# Shaping a minibinder for an AAA domain-containing protein

The target is an AAA domain-containing protein.

Target sequence: MASIVREVVEMNPYKMVIAVANQKGGCAKTTTAVNLAAALSKGSKKQNLPPAKVLLIDLDPQGNCATSFGVEKKKVKRTAYDLLTNDTGEELPLMEEYLISPQTLTDSMQDAWSMRNGGKAAPDNLKVDNLWLLPSDIHLSGAEIELSHKIGRETRLREALAPIIDNFDYIIIDTPPSLGLLSINAMCAANWVMGSSSGRVLCPRRF

Starting binder: MVDWKAKLEGNKLIVKIEKSSGVSLETAKYIALFRVLYLIKGGRFKIEIEGKTVTITLSEKKVKEVKEKKPSFLN

Modelled complex:
């Protein structure tokens, strides 16, 4: 079967914002997003590719990105839901107050490994150094109603990311399966869309 | 783990996946694609993905830039 594709894109070399989308959703989409983010963050000595700073954003209310790293959802303080619905006028620093740091992701991965392996210390190479996570929240499913009457409801993610977008080489967004306001926010923020079922790189977003 | 190689033939940057473990072939192609796009920086590209190969068609200006910089992923 021939795949066809084509895309003509002018890209900002410092801004690789990629939405991972497909109509089937579920573990395959989230697994793809997690694996893409982790691989980009590690680099490759064999290919002389340096590590890259990567932000993974989970916009799927099912919230499987955090569990992929062994992060307990009950311990998560702030999520994409809180970021998108914040109307208080007070802007908390996104890096410090919303994002799960590489150290916390590493600790969670190592703790989960140790629990599965009889309490043994996790391998030293079970870690991430350059990957941050903005986790999802089950309450994201209600965000469309909460935002429905607000000006700028389609661009809230893009605007929230603007102050920190230069901190990252790549931003990967795991989108929900539905075609709603959350998906629109992902598409407005992203300049690439990948769909696992078609093998296509879809139209880049305009800025 | 994803191993890939790239070569520039005319105005086409041809990226072939040689080995992937822990991820699907489809994911491996995206990993290689976005690494290459990041490293060659800005511009207009035509991207074709088929089999184990990702082909990126470059503008004349970008071909010159890639040849001058000789990025480490080209062998």
């Amino acid at each position: 079967m021939a795949s066809i594709v084509r895309e003509v894109v002018e890209m900002n070399p410092y801004k690789m914002v990629i939405a991972v989308a497909n109509q089937k959703g579920g573990c395959a989409k989230t697994t793809t997003a997690v694996n893409l983010a982790a691989a980009l963050s590690k680099g490759s000595k064999k290919q002389n590719l340096p590590p890259a700073k990567v932000l993974l954003i989970d916009l799927d209310p099912q919230g499987n990105c955090a569990t992929s790293f062994g992060v307990e959802k009950k311990k998560v303080k702030r999520t994409a839901y809180d970021l998108l619905t914040n109307d208080t006028g007070e802007e908390l620093p996104l890096m410090e107050e919303y994002l799960i740091s590489p150290q916390t992701l590493t600790d969670s991965m190592q703790d989960a490994w140790s629990m599965r392996n009889g309490g043994k210390a996790a391998p030293d190479n079970l870690k991430v150094d350059n990957l941050w996570l903005l986790p999802s929240d089950i309450h994201l499913s209600g965000a469309e109603i909460e935002l429905s009457h607000k000006i700028g409801r389609e661009t809230r993610l893009r605007e929230a990311l603007a102050p920190i977008i230069d901190n990252f080489d790549y931003i990967i967004i795991d989108t929900p399966p539905s075609l709603g306001l959350l998906s629109i926010n992902a598409m407005c923020a992203a300049n690439w869309v990948m769909g696992s079922s078609s093998g296509r790189v879809l139209c880049p977003r305009r800025f | 783990m994803v191993d890939w190689k790239a070569k520039l033939e005319g105005n086409k940057l041809i990226v072939k996946i040689e080995k992937s473990s822990g991820v699907s072939l489809e994911t491996a192609k995206y990993i290689a694609l976005f690494r290459v796009l990041y490293l060659i920086k800005g511009g207009r590209f035509k991207i074709e993905i088929e089999g184990k190969t990702v082909t990126i068609t470059l503008s004349e200006k970008k071909v010159k830039e890639v040849k001058e910089k000789k990025p480490s992923f080209l062998n």

All structures here are computer models, and every effect on binding is predicted from them rather than measured.

## The first helix and flanking strands

What happens when the binder takes Y30F and R35M in its first helix and S72P in a loop? Predicted affinity is higher, and this mutant becomes the working design. M35 gives up arginine's hydrogen bonds to the target backbone but lies against target L40, G43 and L49, a largely nonpolar patch that plausibly suits methionine. F30 still meets target M194, while P72 trades a hydrogen bond to target N48 for packing against N48 and L49. No mutation can be credited alone.

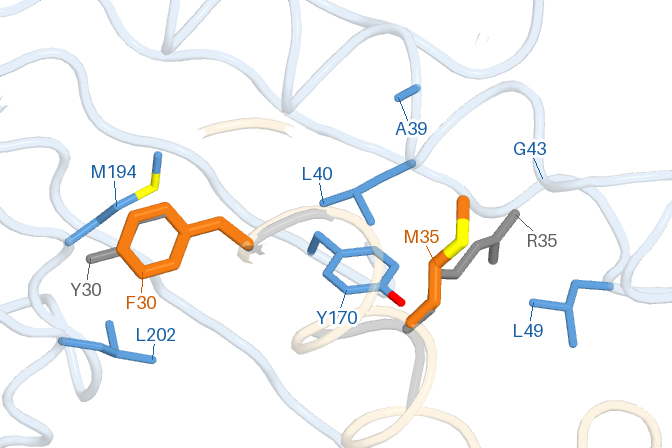
R35M and Y30F are shown near target L40, G43, L49 and M194, with old side chains gray, new ones orange and target residues blue. The close-ups each come from a single predicted structure, whose polar contacts are dashed; the text goes by what most predictions agree on, which may be fewer bonds.

How does the binder fare with V23Y in a loop and I31L and Y38S in the helix? Predicted affinity is much lower. The original residues meet target N35, L36/A39 and D169/Y170, respectively. The mutant cannot be placed reliably on the target, so its contacts offer no explanation.

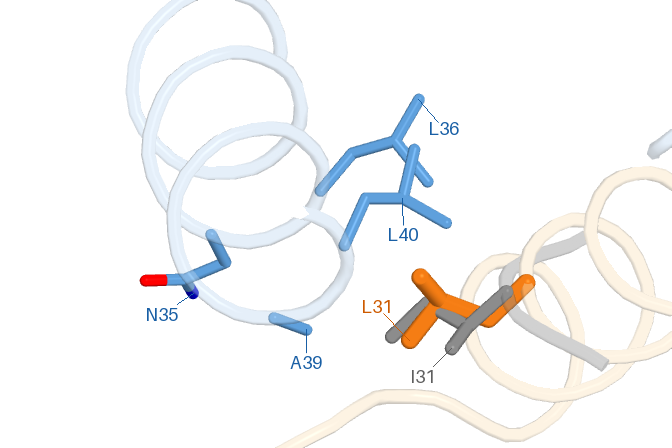
I31L is shown beside target N35, L36, A39 and L40.

What if I31L comes instead with Y38K and, in the first strand, D3K? The combination is computed to be strongly unfavorable. L31 keeps its contacts and K38 forms a salt bridge with target D169, but K3 replaces a salt bridge to target K46 with neighboring positive charges. Repulsion may contribute, as may packing lost at binder W4, M35 and L37.

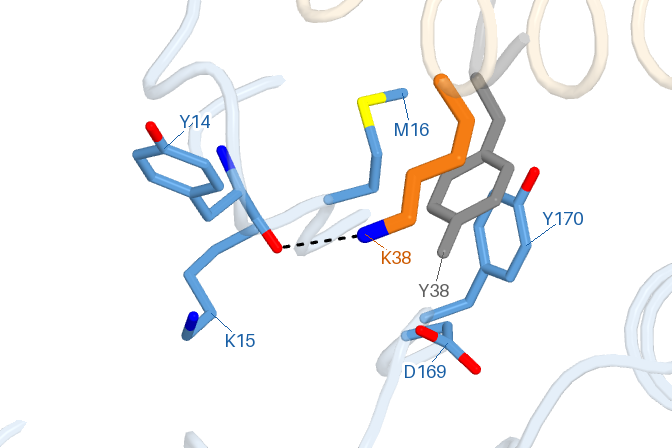
Y38K is shown beside target M16, D169 and Y170.

What does D3L do alongside E50K in the third strand? Predicted affinity is about the same, and the working design stays. L3 rests against target K46 without the salt bridge, and residue 50 loses its contact with target M1. Neither lost interaction appears essential.

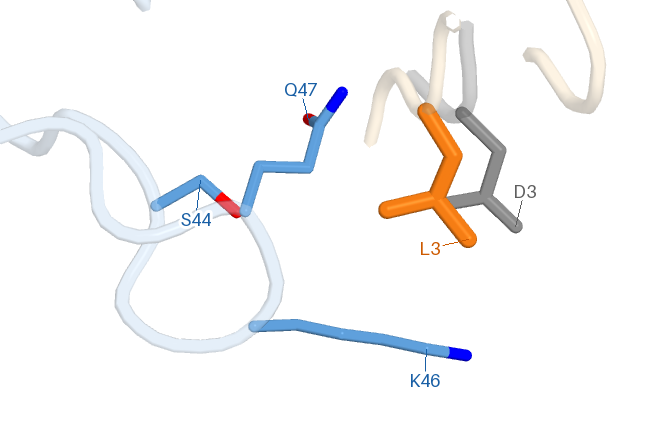
D3L is shown near target S44, K46 and Q47.

## The helix end and adjoining loop

How do L37Q in the helix and G42A in the following loop affect the binder? They are computed to be highly unfavorable. L37 lies against target M16 and W192, whereas Q37 meets M11 and M16 and leaves the tryptophan. A42 only grazes target M11. A polar amide probably suits this hydrophobic patch poorly, though the loss of glycine may also matter.

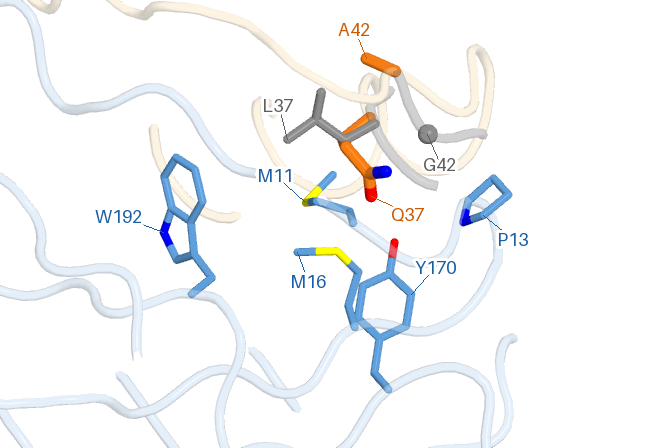
L37Q and G42A are shown with target M11, M16 and W192.

What follows from G42L and R44N, both in that loop? Predicted affinity is lower. L42 reaches target M11 and P13, where glycine has no lasting contact, but N44 loses arginine's salt bridge to target E7, and binder L37 leaves target M16. The added packing apparently fails to compensate.

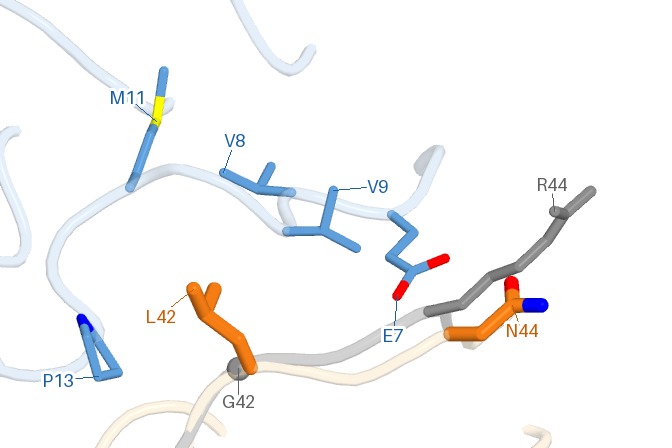
R44N and G42L are shown near target E7, M11 and P13, with the old binder overlaid on the new pose.

What about Y38P near the helix end, with F45L in the third strand? This pair is computed to be favorable and joins the working design. P38 loses tyrosine's hydrogen bond to target D169 and sits against M16 and Y170, which may suit its compact nonpolar ring. Like the phenylalanine it replaces, L45 only brushes the target strand around E7 and V8. Their contributions cannot be separated.

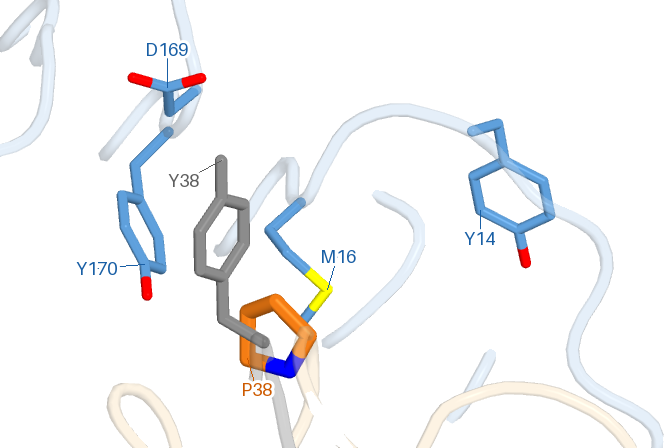
Y38P is shown with target M16, D169 and Y170.

How does this design respond to P38K with G42A? The mutant has lower predicted affinity. K38 retains contact with target M16 and Y170 and adds a salt bridge to D169, while A42 lightly touches target E10, P13 and W192. These contacts do not explain the decline; the backbone preferences of proline or glycine might.

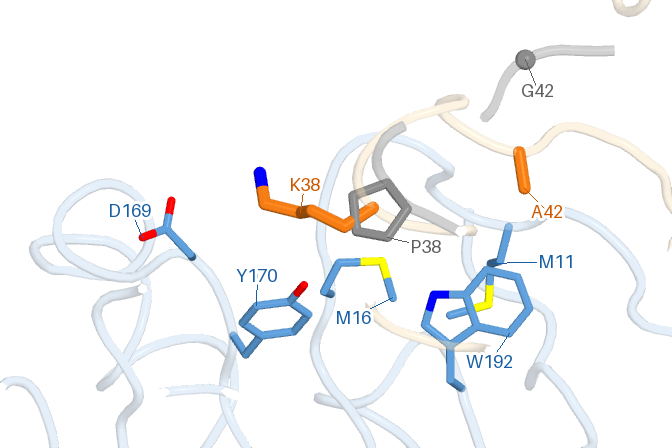
P38K and G42A are shown near target M16, D169, Y170 and W192.

## The central patch and its edges

What is the effect of F34M in the helix and F73S in the binder's tail? Together they are computed to be unfavorable. M34 keeps target M16, I18 and W192 but loses L36, suggesting that the broader aromatic ring fills this hydrophobic site better. S73 stays against target Q47 and gains a hydrogen bond to its backbone, though it could still share the cost.

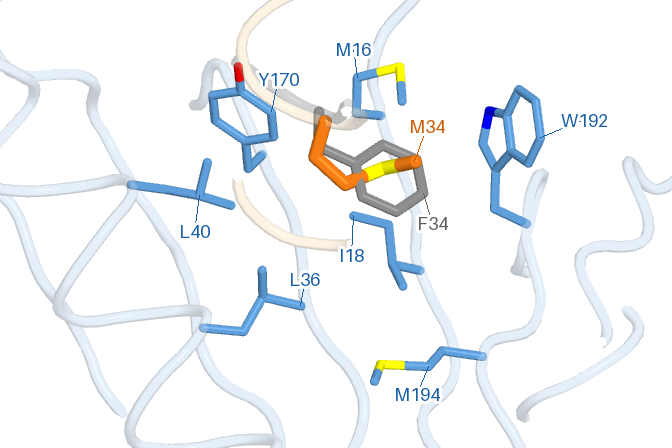
F34M is shown among target M16, I18, L36 and W192.

How does a mutant with W4Q and E48S in the strands and P72H in the tail compare? Its predicted affinity is far lower. In the working design, W4 hydrogen-bonds through the backbone to target Q47 and covers Q47 and L49, E48 pairs with the positive target R6, and P72 meets target N48. The mutant's modelled position is too uncertain to show which change matters.

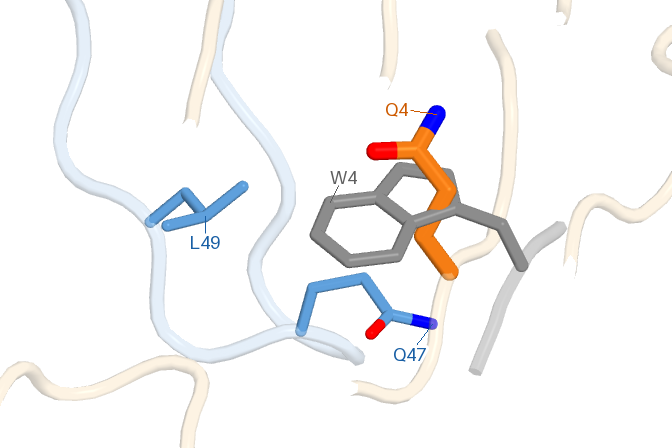
W4Q is shown beside target Q47 and L49.

What do the strand mutations D3N and L45S bring? Predicted affinity is essentially unchanged, and neither is kept. N3 loses the salt bridge to target K46, again suggesting that it is dispensable. S45 replaces leucine's glancing contacts with a backbone hydrogen bond to target V9, which needs no large side chain.

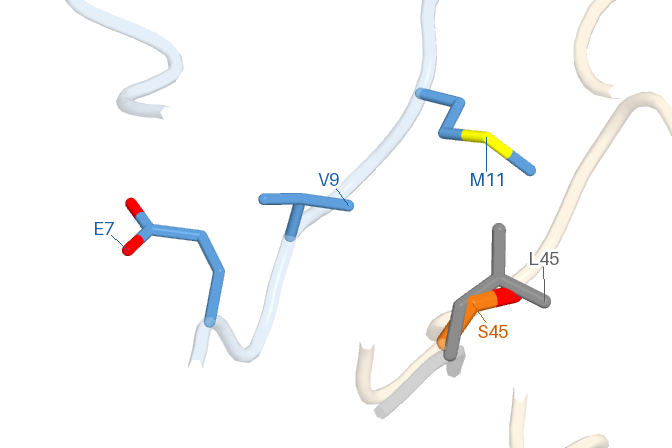
L45S is shown with target E7, V9 and M11.

## From the helix into the third strand

What results from L39Q at the end of the first helix and K69R in the second? Predicted affinity is higher, and both enter the working design. Residue 39 only skims target L49 before and after, and residue 69 has no stable contact in either form. Elsewhere, binder L37 and I40 gain backbone hydrogen bonds to target N12 and binder K41 meets target Y14, while binder F34 leaves target M16. The benefit may be indirect, through a repositioned loop.

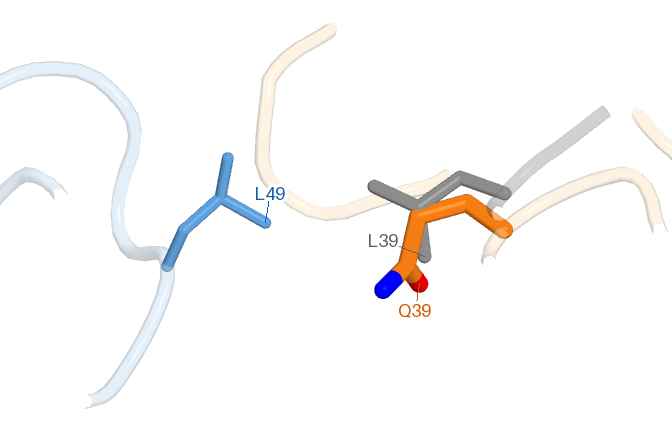
L39Q is shown beside target L49.

How do L37S in the helix and F73Q in the tail fare? They are computed to be very unfavorable, and no dependable bound arrangement emerges. L37 normally lies against target M16 and W192, and F73 against target Q47 and L49. The result echoes the L37Q mutant and fits a need for hydrophobic bulk at 37, although neither mutant isolates it.

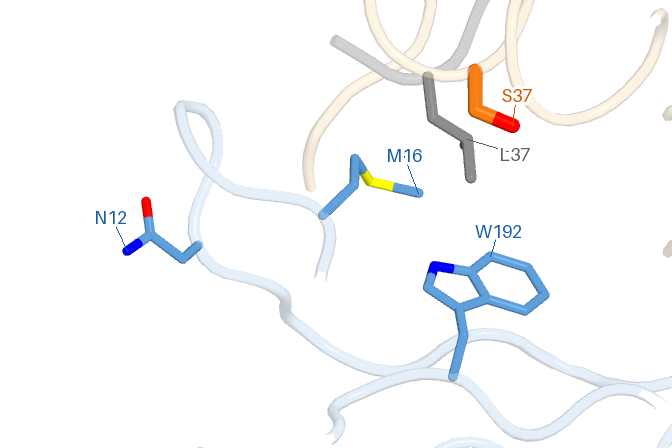
L37S is shown with target N12, M16 and W192.

What happens with Q39N, G42E and L45M, which span the loop? Predicted affinity is lower. E42 loses glycine's backbone hydrogen bond to target N12, and M45 loses leucine's to target V9. N39 still just brushes target L49. Binder L37 and I40 also release target N12, suggesting a wider shift of the loop.

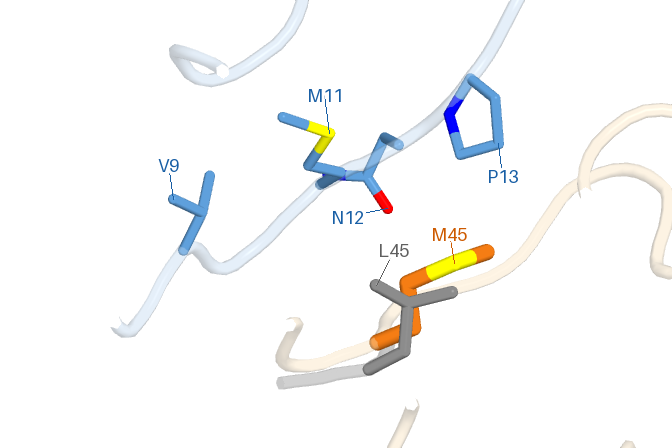
L45M is shown near target V9, M11 and N12.

And what of Q39M with G42N? This mutant is computed to be unfavorable. M39 loses the faint contact with target L49, N42 only grazes target E10 through P13, and the backbone hydrogen bonds from binder 37, 40, 42 and 43 to target N12 disappear. Glycine may permit a turn that other residues resist, consistent with every mutant that replaces G42.

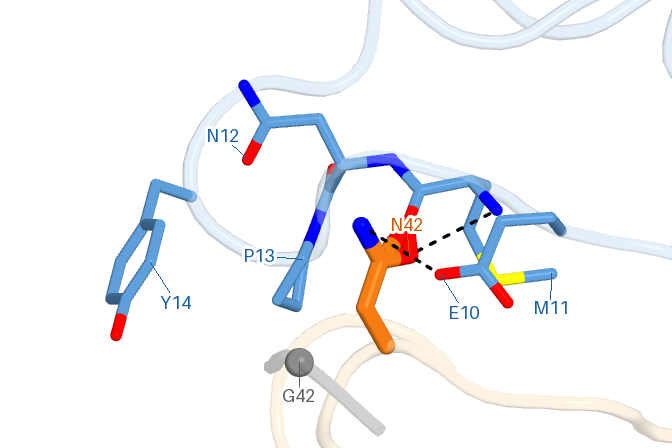
G42N is shown beside target E10, M11, N12 and P13.

What do I47A and E50P do in the third strand? Predicted affinity is much lower. A47 loses isoleucine's packing against target V9 and W192, and its backbone hydrogen bond moves from target E7 to R6. Residue 50 leaves target I4, and hydrogen bonds to target N12 also break. Alanine may leave a hydrophobic gap, while proline, lacking a backbone NH, may distort the strand.

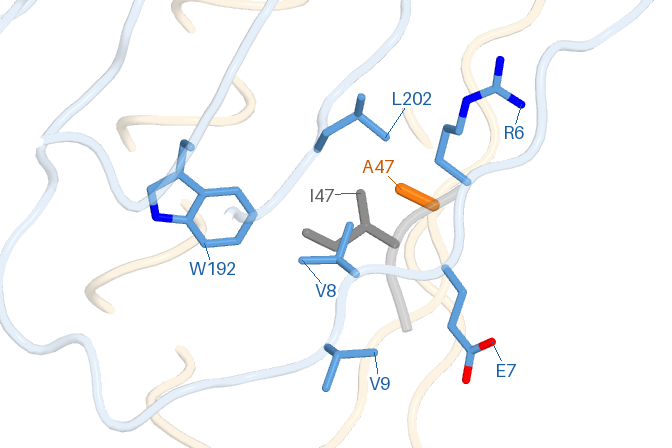
I47A is shown with target R6, E7, V9 and W192.

## What this target wants

The best design carries Y30F, R35M, Y38P, L39Q, F45L, K69R and S72P, and its predicted affinity is far higher than the starting binder's.

Final binder: MVDWKAKLEGNKLIVKIEKSSGVSLETAKFIALFMVLPQIKGGRLKIEIEGKTVTITLSEKKVKEVKERKPPFLN

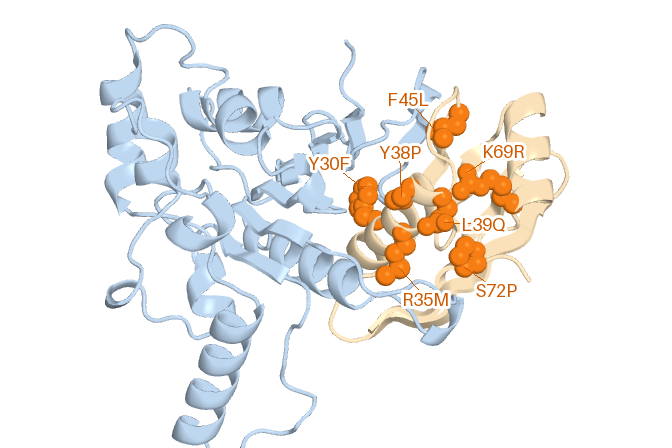
The final complex shows the target in pale blue and the binder in pale orange, with side chains that differ from the start as orange spheres.

The predictions favor a nonpolar helix face, with binder F30, I31, F34, M35, L37 and P38 covering the surface around target M16, I18, L36, L40, W192 and M194. An aromatic ring seems preferred at 34, and proline at 38. Binder W4, P72 and F73 supply rings that lie against target Q47 through L49.

They also favor backbone pairing of binder 45, 47 and 49 with target V9, E7 and V5, hydrophobic bulk at 47, and glycine at 42 in the loop beside target N12. Binder R44 and E48 complement the charges of target E10 and R6.

Because mutations come in groups, single-position lessons remain inferences. Binder position 3 appears to tolerate neutral residues, but the predictions argue against lysine at 3 or 38, polar residues at 37, replacing G42, and shrinking I47 while adding proline to its strand.